# Antibody loop replacements against a YCII-related domain-containing protein

The target is a YCII-related domain-containing protein, or possibly one domain of it: MKFLMLVFSDPARSSDEEPPVPIEQWVEEAYGSGKATDGDRLRPSAEARTIRRRDGEVRVTDGPATPAHVEIAGFDILECADMEEAIALAGRHPMATAGIIELRPAWPLDL

The starting antibody Fv, numbered sequentially along each chain: VH: QVQLVQSGGGLVQPGGSLRVSCAASGFKLRDYGMDWVRQAPGKGFEWVGRSTFEPTRWTTEYAASVRGRFTISRHTSEDLLYLELNTVKTEDTAVYFCARLQGKVWLYNSPLSPLGIWGQGTMVTVSS VL: DIQMTQSPSSVSASVGDRVIITCRASQGIYNYLAWYQQKPGRAPRLLIYDASKLESGVPSRFSGRGSGTEFTLTINSLQPEDFATYYCQQYYDERTTFGGGTKVEIK

Backbone model:
Amino acid sequence: MKFLMLVFSDPARSSDEEPPVPIEQWVEEAYGSGKATDGDRLRPSAEARTIRRRDGEVRVTDGPATPAHVEIAGFDILECADMEEAIALAGRHPMATAGIIELRPAWPLDL
Amino acid sequence: QVQLVQSGGGLVQPGGSLRVSCAASGFKLRDYGMDWVRQAPGKGFEWVGRSTFEPTRWTTEYAASVRGRFTISRHTSEDLLYLELNTVKTEDTAVYFCARLQGKVWLYNSPLSPLGIWGQGTMVTVSS
Amino acid sequence: DIQMTQSPSSVSASVGDRVIITCRASQGIYNYLAWYQQKPGRAPRLLIYDASKLESGVPSRFSGRGSGTEFTLTINSLQPEDFATYYCQQYYDERTTFGGGTKVEIK
Repeated sequence: MKFLMLVFSDPARSSDEEPPVPIEQWVEEAYGSGKATDGDRLRPSAEARTIRRRDGEVRVTDGPATPAHVEIAGFDILECADMEEAIALAGRHPMATAGIIELRPAWPLDL
Repeated sequence: QVQLVQSGGGLVQPGGSLRVSCAASGFKLRDYGMDWVRQAPGKGFEWVGRSTFEPTRWTTEYAASVRGRFTISRHTSEDLLYLELNTVKTEDTAVYFCARLQGKVWLYNSPLSPLGIWGQGTMVTVSS
Repeated sequence: DIQMTQSPSSVSASVGDRVIITCRASQGIYNYLAWYQQKPGRAPRLLIYDASKLESGVPSRFSGRGSGTEFTLTINSLQPEDFATYYCQQYYDERTTFGGGTKVEIK
């Protein structure tokens, strides 16, 4: 099953709690096993552009589509057997400790 | 107490080599990106290089003025950072500072960080 | 590289004065700008980050403002310990750069 793993920074969280593994170990386990296949960090929301087309006119505004208290900071594409395996993998990521992780199952277009 | 304690440096002739050390105390070096920054006598700051984690691996980057001549290395288990200066020139004369990026390496925006903790500086003099 | 231009290069001031230092970037850097204080023979001290956020332990008489290409550091009642050189730094990209510095001297 494919999952979008959204990684959020949480500015309200100020904790020195240690994550269960260092980031380099998590990357090696996830990508080395093929359970993560793609991912990257994202530049802060201040650099976002939001695009709408209304009445045939493209309008571009600065910033994210929806203001939020938490900021998207990165993503990964997971290939796991099920949601339970995806949760176990995501829960070991340092950003589960320092921030917030959301898992969204993909819904394939071709079927 | 979070601090960076530097050692090494001194006088070296043009074309020579030396090493500057930076010891982390009160935090784990493996959790942070680190910069080297230099200040020539009576001048401002020049960034020398960075050791950080780039999504999948540890990387080093150098200023063009020192690339191929200087090397940054980490001895992470000992919380030590080194700058090795090779083939030095008189224009390398400066106080060399190590500094810690404020964000932890697993915070994806950590490279977009100021330098929150600085070592005390180490003078390197390149003179014939 | 992104060029950082500071002005003035020096200012003579008295205790209690308001001092304003400016920094201009050669391109837009959003708010990725810090201000540092350095006294002779010492390491720099971070004062302001993200253009306007006060570092922990820094007196509230220091304030930062700006975004894009234009930034200011204001000292709102100069104290004896504030005579120092002040530097801006951009961290919009990995090749970070510093302004040339502004020396604040006693009149």

All structures and binding outcomes described here came from computation, and none was measured.

## Heavy-chain loops

Round 1 changed heavy aspartate 31 to tyrosine in CDR-H1 and heavy glutamate 54 to histidine in CDR-H2. The pair was predicted to be tolerated, with no real gain over the baseline, the best design so far, which remained the starting antibody. Two negative charges gave way to rings, but neither design could be placed reliably on the target, so there were no trustworthy contacts to compare.

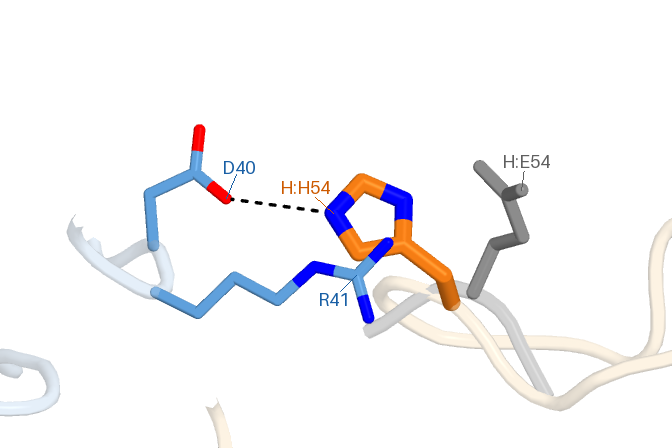
Heavy glutamate 54 to histidine is shown with target Asp40 and Arg41, with the old side chain gray, the new one orange and target residues blue. Here and below, any dashes link polar atoms that lie close in one sampled model; the description keeps to bonds found in a majority of the models.

In round 2, heavy lysine 28 to arginine left predicted affinity about level. This CDR-H1 replacement preserved the positive charge while spreading it over a broader group. The binding position stayed uncertain, and Lys28 was retained.

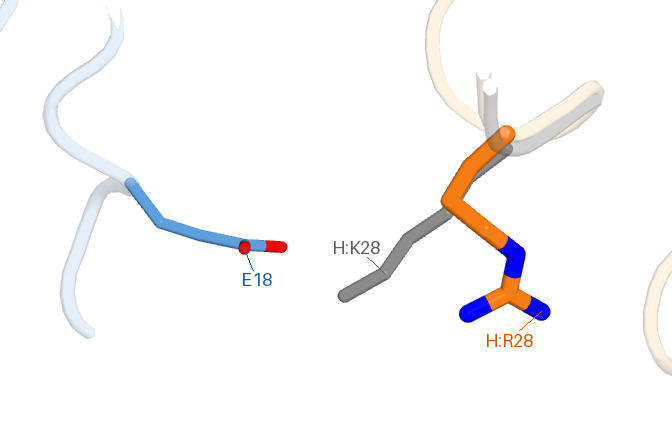
Heavy lysine 28 to arginine is shown with target Glu18.

Round 3 combined heavy tryptophan 58 to valine in CDR-H2 with heavy tyrosine 108 to leucine in CDR-H3. Predicted binding was weaker, and both were dropped. Each traded an aromatic ring for a smaller aliphatic group, which may have cost useful surface, although no dependable complex was available to confirm this.

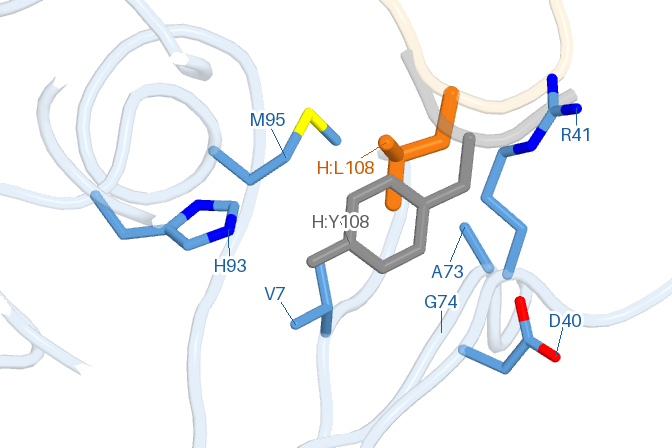
Heavy tyrosine 108 to leucine is shown with target Val7, Asp40, Arg41, Ala73, Gly74, His93 and Met95.

## CDR-H2 and the light-chain loops

Heavy proline 55 to valine in CDR-H2 and light tyrosine 92 to glutamate in CDR-L3 came together in round 4, and were predicted to be tolerated. Valine lifted proline's restriction on the backbone, and glutamate added a charge, but the antibody still had no well-defined position. The baseline stood.

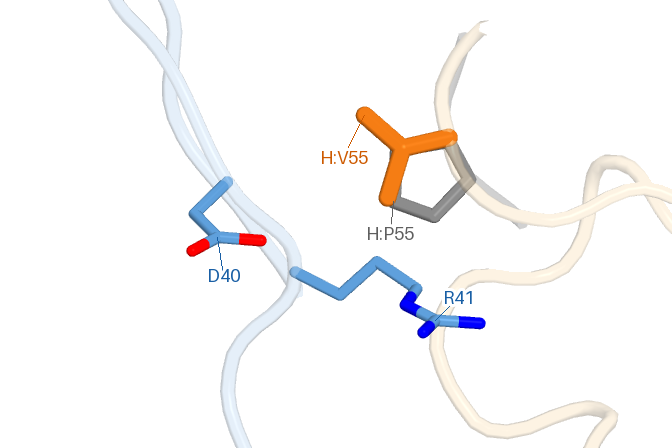
Heavy proline 55 to valine is shown with target Asp40 and Arg41.

Round 5, heavy phenylalanine 53 to tyrosine with light tyrosine 30 to aspartate, produced a poorer predicted binder and was discarded. The CDR-H2 ring gained a hydroxyl, while CDR-L1 exchanged a ring for a short acid. With the interface unresolved, either could have been responsible.

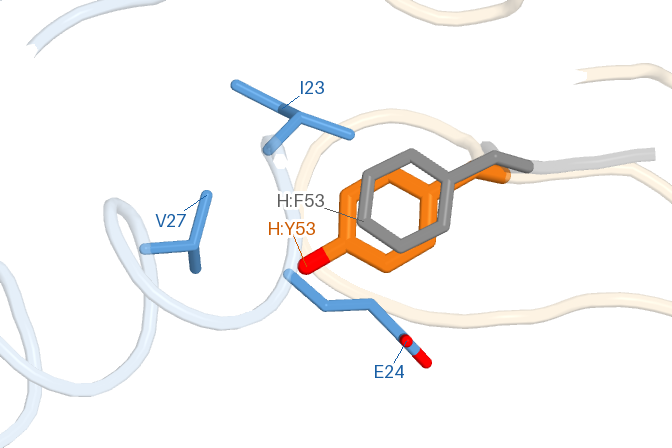
Heavy phenylalanine 53 to tyrosine is shown with target Ile23, Glu24 and Val27.

Round 6 tested light tyrosine 30 to histidine alone, and predicted affinity hardly moved. A smaller polar ring apparently served about as well, though its contacts could not be established. Tyr30 stayed.

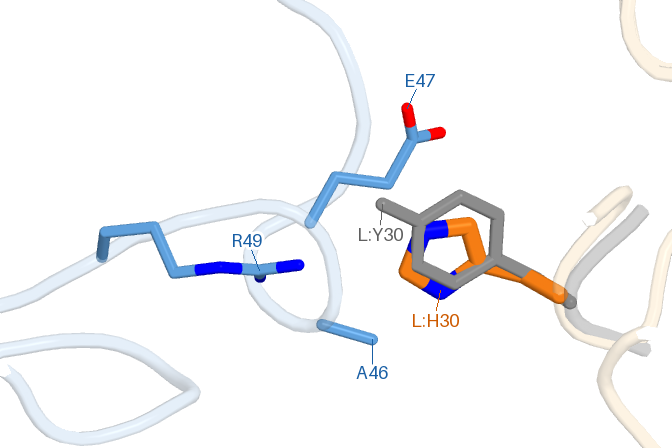
Light tyrosine 30 to histidine is shown with target Ala46, Glu47 and Arg49.

## CDR-H3 and CDR-L1

Heavy tyrosine 108 to histidine, in round 7, was predicted to be tolerated but was not adopted. Histidine kept a flat ring capable of hydrogen bonding. Because neither design had a settled orientation, the result said little about what a well-seated CDR-H3 would need.

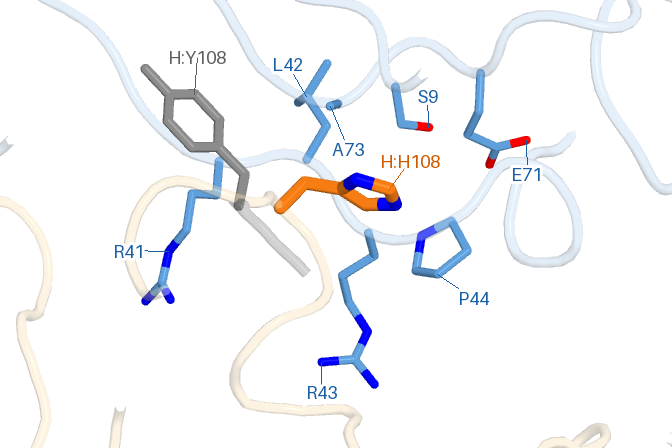
Heavy tyrosine 108 to histidine is shown with target Ser9, Arg41, Leu42, Arg43, Pro44, Glu71 and Ala73.

Round 8 paired heavy tyrosine 108 to leucine with light tyrosine 32 to aspartate in CDR-L1. Predicted affinity was lower, so both tyrosines remained. No reliable contacts explained the loss. Heavy Leu108 had now appeared in two weaker predicted binders, but always beside another lost aromatic ring, so its own effect was unknown.

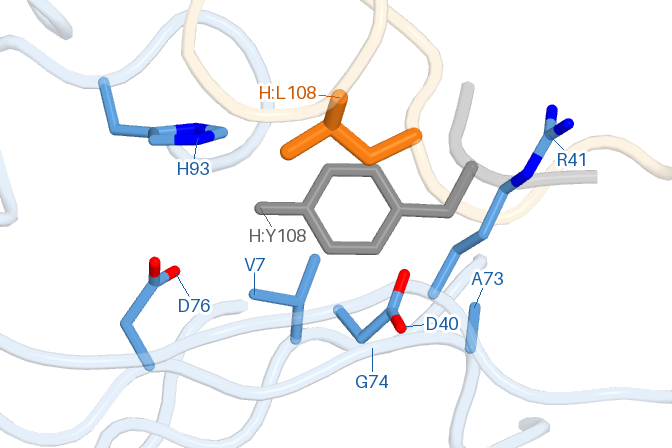
Heavy tyrosine 108 to leucine is shown with target Val7, Asp40, Arg41, Ala73, Gly74, Asp76 and His93.

In round 9, heavy leucine 112 to methionine in CDR-H3 and light tyrosine 32 to leucine were together predicted to be damaging, and were set aside. Methionine kept the heavy position hydrophobic, whereas leucine removed both ring and hydroxyl from the light one. The complex remained uncertain, but the parallel with round 8 suggested that light Tyr32 might matter.

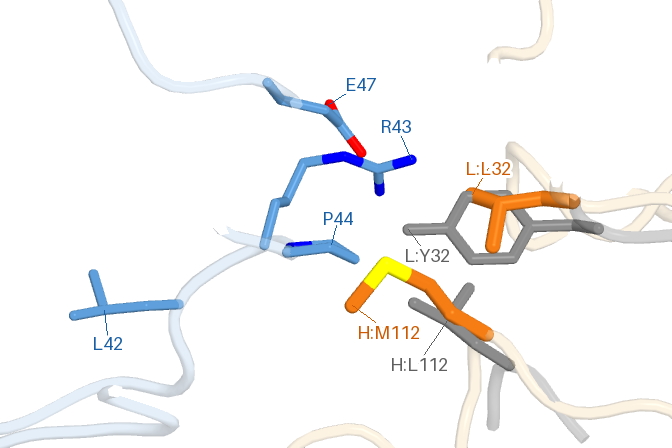
Heavy leucine 112 to methionine and light tyrosine 32 to leucine are shown with target Leu42, Arg43, Pro44 and Glu47.

Round 10 changed light tyrosine 30 to tryptophan, and predicted binding was weaker. Since histidine had been tolerated, the larger double ring may have been hard to accommodate, though no credible structure showed a clash. The baseline was unchanged.

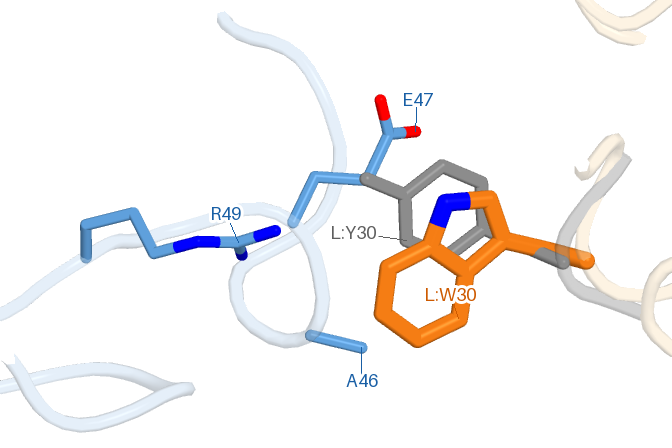
Light tyrosine 30 to tryptophan is shown with target Ala46, Glu47 and Arg49.

## CDR-H2 and other loops

Round 11 joined heavy proline 55 to serine with light tyrosine 30 to arginine, leaving predicted affinity much the same. Unlike the baseline, this variant had contacts that could be assigned. Heavy Ser55 formed a hydrogen bond to target Asp40, and light Arg30 only grazed target Ala46 and Glu47, without making a salt bridge. A clearer interface did not by itself bring stronger predicted binding, and neither replacement was kept.

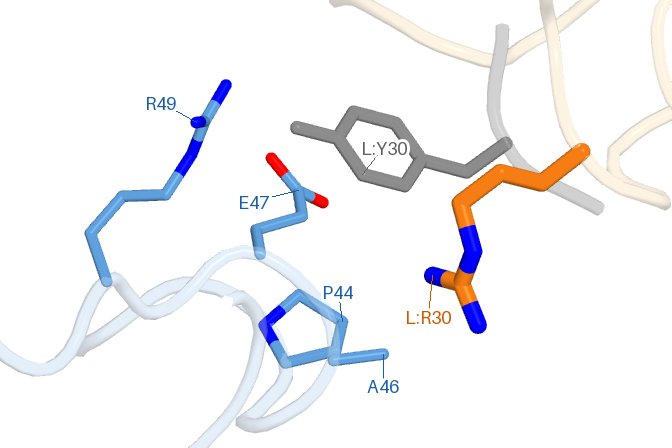
Light tyrosine 30 to arginine is shown with target Pro44, Ala46, Glu47 and Arg49.

For round 12, heavy phenylalanine 53 to aspartate accompanied heavy tyrosine 108 to histidine. The result was a poorer predicted binder and was rejected. Neither it nor the baseline could be positioned with confidence. His108 alone had been tolerated, which pointed to the exchange of hydrophobic Phe53 for a small acid as the likelier cause.

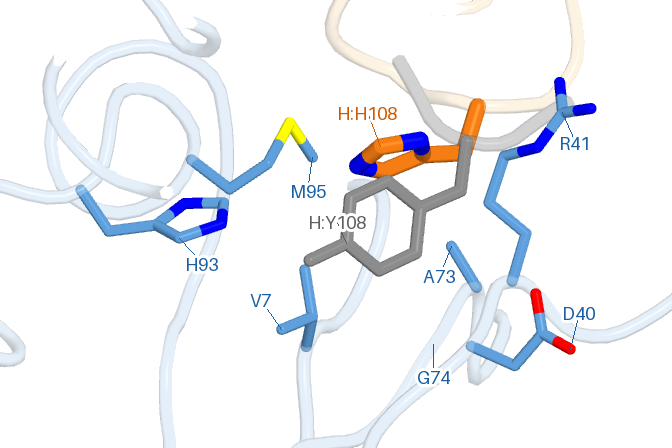
Heavy tyrosine 108 to histidine is shown with target Val7, Asp40, Arg41, Ala73, Gly74, His93 and Met95.

Round 13 changed heavy glutamate 54 to glutamine and heavy proline 55 to valine. The pair was predicted to be advantageous and became the new baseline. Where the binding position had been uncertain, heavy Gln54 now rested against target Arg41, and heavy Val55 lay against target Gly39 and Asp40.

Removing a negative charge near target Asp40 and freeing the backbone from proline may together have helped CDR-H2 settle on this strand. Neither replacement could claim the credit alone. With different partners, removing the charge in round 1 and introducing Val55 in round 4 had brought no predicted gain.

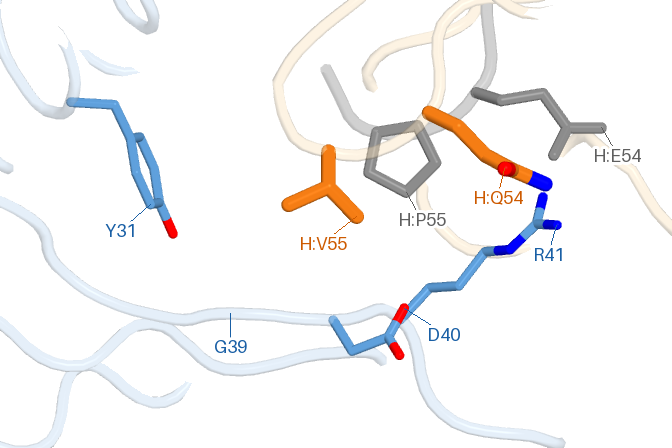
Heavy glutamate 54 to glutamine and proline 55 to valine are shown with target Tyr31, Gly39, Asp40 and Arg41.

## CDR-H3 and the surrounding target surface

Heavy tryptophan 106 to tyrosine, in round 14, was predicted to be tolerated, and the baseline kept its tryptophan. Trp106 had nestled against target Pro19, Ile23 and Pro94. Tyrosine preserved those contacts and also reached target Ala98, while heavy Gln54 lost touch with target Arg41. This nonpolar patch seemed to accept either aromatic side chain.

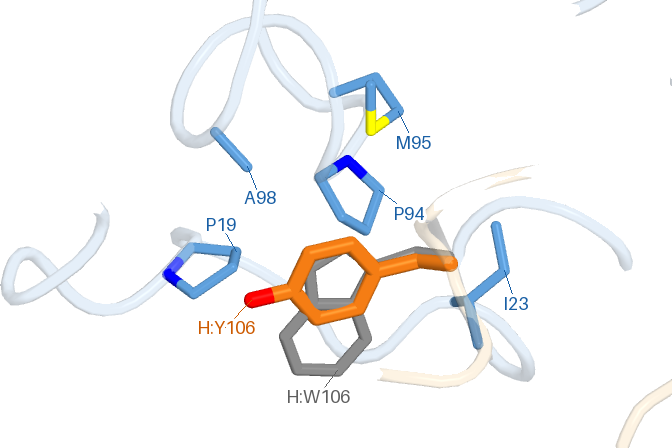
Heavy tryptophan 106 to tyrosine is shown with target Pro19, Ile23, Pro94, Met95 and Ala98.

Round 15 combined heavy tryptophan 106 to tyrosine with heavy leucine 107 to glycine. Predicted affinity was far higher, and both entered the baseline. Compared with tryptophan, Tyr106 kept target Ile23 and Pro94, left Pro19 and picked up Met95. Heavy Leu107 had leaned on that same methionine, whereas Gly107 only brushed it and target Ala73. Further along the loop, heavy Tyr108 gained contact with target Asp76, and heavy Asn109 met target Ala73 and formed a hydrogen bond to the backbone of target Leu42.

Since Tyr106 alone had made little difference, glycine was the decisive addition, at least beside that tyrosine. Having no side chain and a more permissive backbone, it probably let CDR-H3 fit more closely. Giving up one residue's hydrophobic contact could thus improve the contacts of its neighbors.

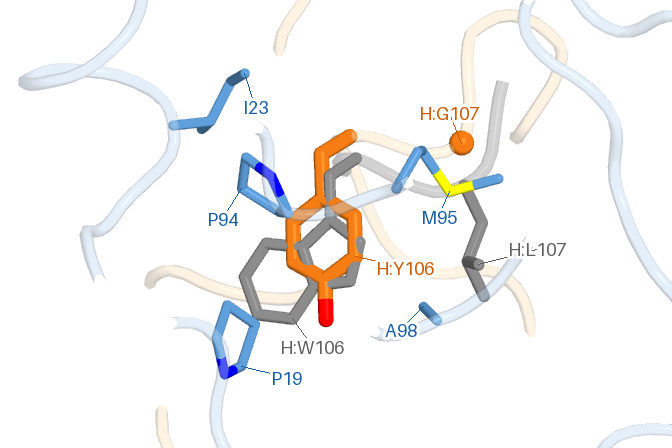
Heavy tryptophan 106 to tyrosine and leucine 107 to glycine are shown with target Pro19, Ile23, Pro94, Met95 and Ala98.

In round 16, heavy proline 111 to aspartate gave a better predicted binder and was carried forward. Proline had made only glancing contact with target Arg41, whereas aspartate formed a salt bridge with it. Supplying a negative partner for a nearby positive charge was the most direct explanation for this single replacement's benefit.

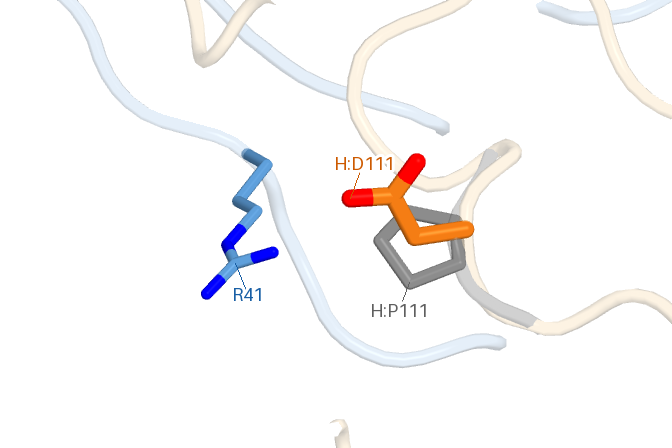
Heavy proline 111 to aspartate is shown with target Arg41.

Round 17 changed heavy phenylalanine 53 to tyrosine and heavy tyrosine 108 to arginine. Predicted binding was weaker, and the baseline was retained. Tyr53 met the same target residues as phenylalanine had, Ile23, Glu24 and Val27, though heavy Val55 slipped away from target Gly39.

Heavy Tyr108 had fitted among target Val7, Arg41, Ala73, Gly74, Asp76, His93 and Met95, with hydrogen bonds to Asp76 and His93. Arginine formed a salt bridge with target Asp76 and hydrogen bonds to the backbone of target Asp40 and Phe75, but lost His93 and Met95. Those polar gains may not have repaid the loss of a ring in a partly nonpolar pocket. However, Tyr53 had also been in round 5's weaker predicted binder, so the cause remained ambiguous.

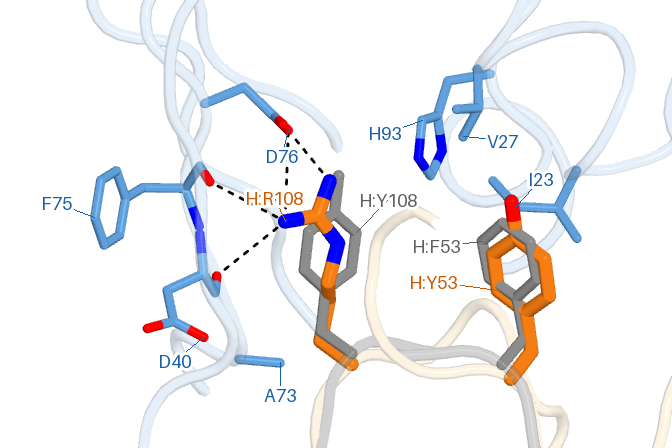
Heavy tyrosine 108 to arginine and phenylalanine 53 to tyrosine are shown with target Ile23, Val27, Asp40, Ala73, Phe75, Asp76 and His93.

## The interface as a whole

The best design was the one from round 16, with heavy Gln54, Val55, Tyr106, Gly107 and Asp111 and the original light chain. It had a confidently modelled interface and far stronger predicted binding than the start.

Its sequence was: VH: QVQLVQSGGGLVQPGGSLRVSCAASGFKLRDYGMDWVRQAPGKGFEWVGRSTFQVTRWTTEYAASVRGRFTISRHTSEDLLYLELNTVKTEDTAVYFCARLQGKVYGYNSDLSPLGIWGQGTMVTVSS VL: DIQMTQSPSSVSASVGDRVIITCRASQGIYNYLAWYQQKPGRAPRLLIYDASKLESGVPSRFSGRGSGTEFTLTINSLQPEDFATYYCQQYYDERTTFGGGTKVEIK

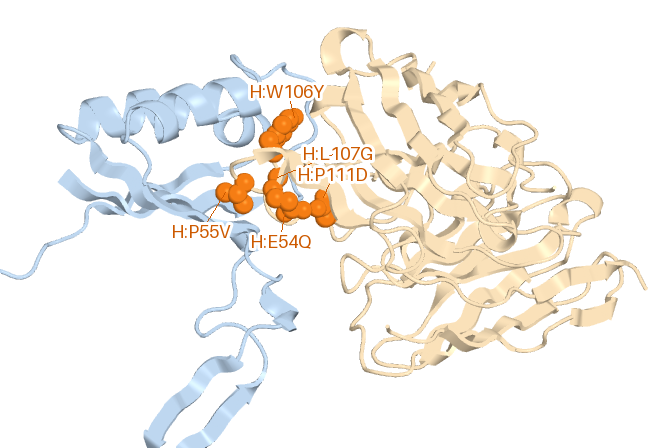
The whole final complex is shown with the target pale blue, the binder pale orange and the side chains that differ from the start as orange spheres.

The predictions favored a CDR-H3 with an aromatic residue at heavy 106 against target Ile23, Pro94 and Met95, followed by glycine at 107. Heavy Tyr108 supplied both a ring and hydrogen bonds for the pocket around target Asp76 and His93, and heavy Asn109 bonded to the target Leu42 backbone. Target Arg41 suited acidic partners, forming salt bridges with heavy Asp111 and light Glu94, while heavy Leu112 covered target Arg43 and Pro44.

In CDR-H2, the predictions favored a nonpolar ring at heavy 53 against the target helix bearing Ile23 and Val27. They also favored neutral heavy Gln54 paired with Val55, the valine lying along target Gly39 to Arg41. On the light chain, Tyr30 and Tyr32 both met target Glu47, the latter through a hydrogen bond, and the Tyr92 backbone bonded to target Arg43.

The predictions argued against tryptophan at light 30 and against keeping leucine at heavy 107 beside Tyr106. More tentatively, because the evidence came from paired replacements, they discouraged an acid or added hydroxyl at heavy 53, leucine or arginine at heavy 108, and loss of the rings at heavy 58 and light 32.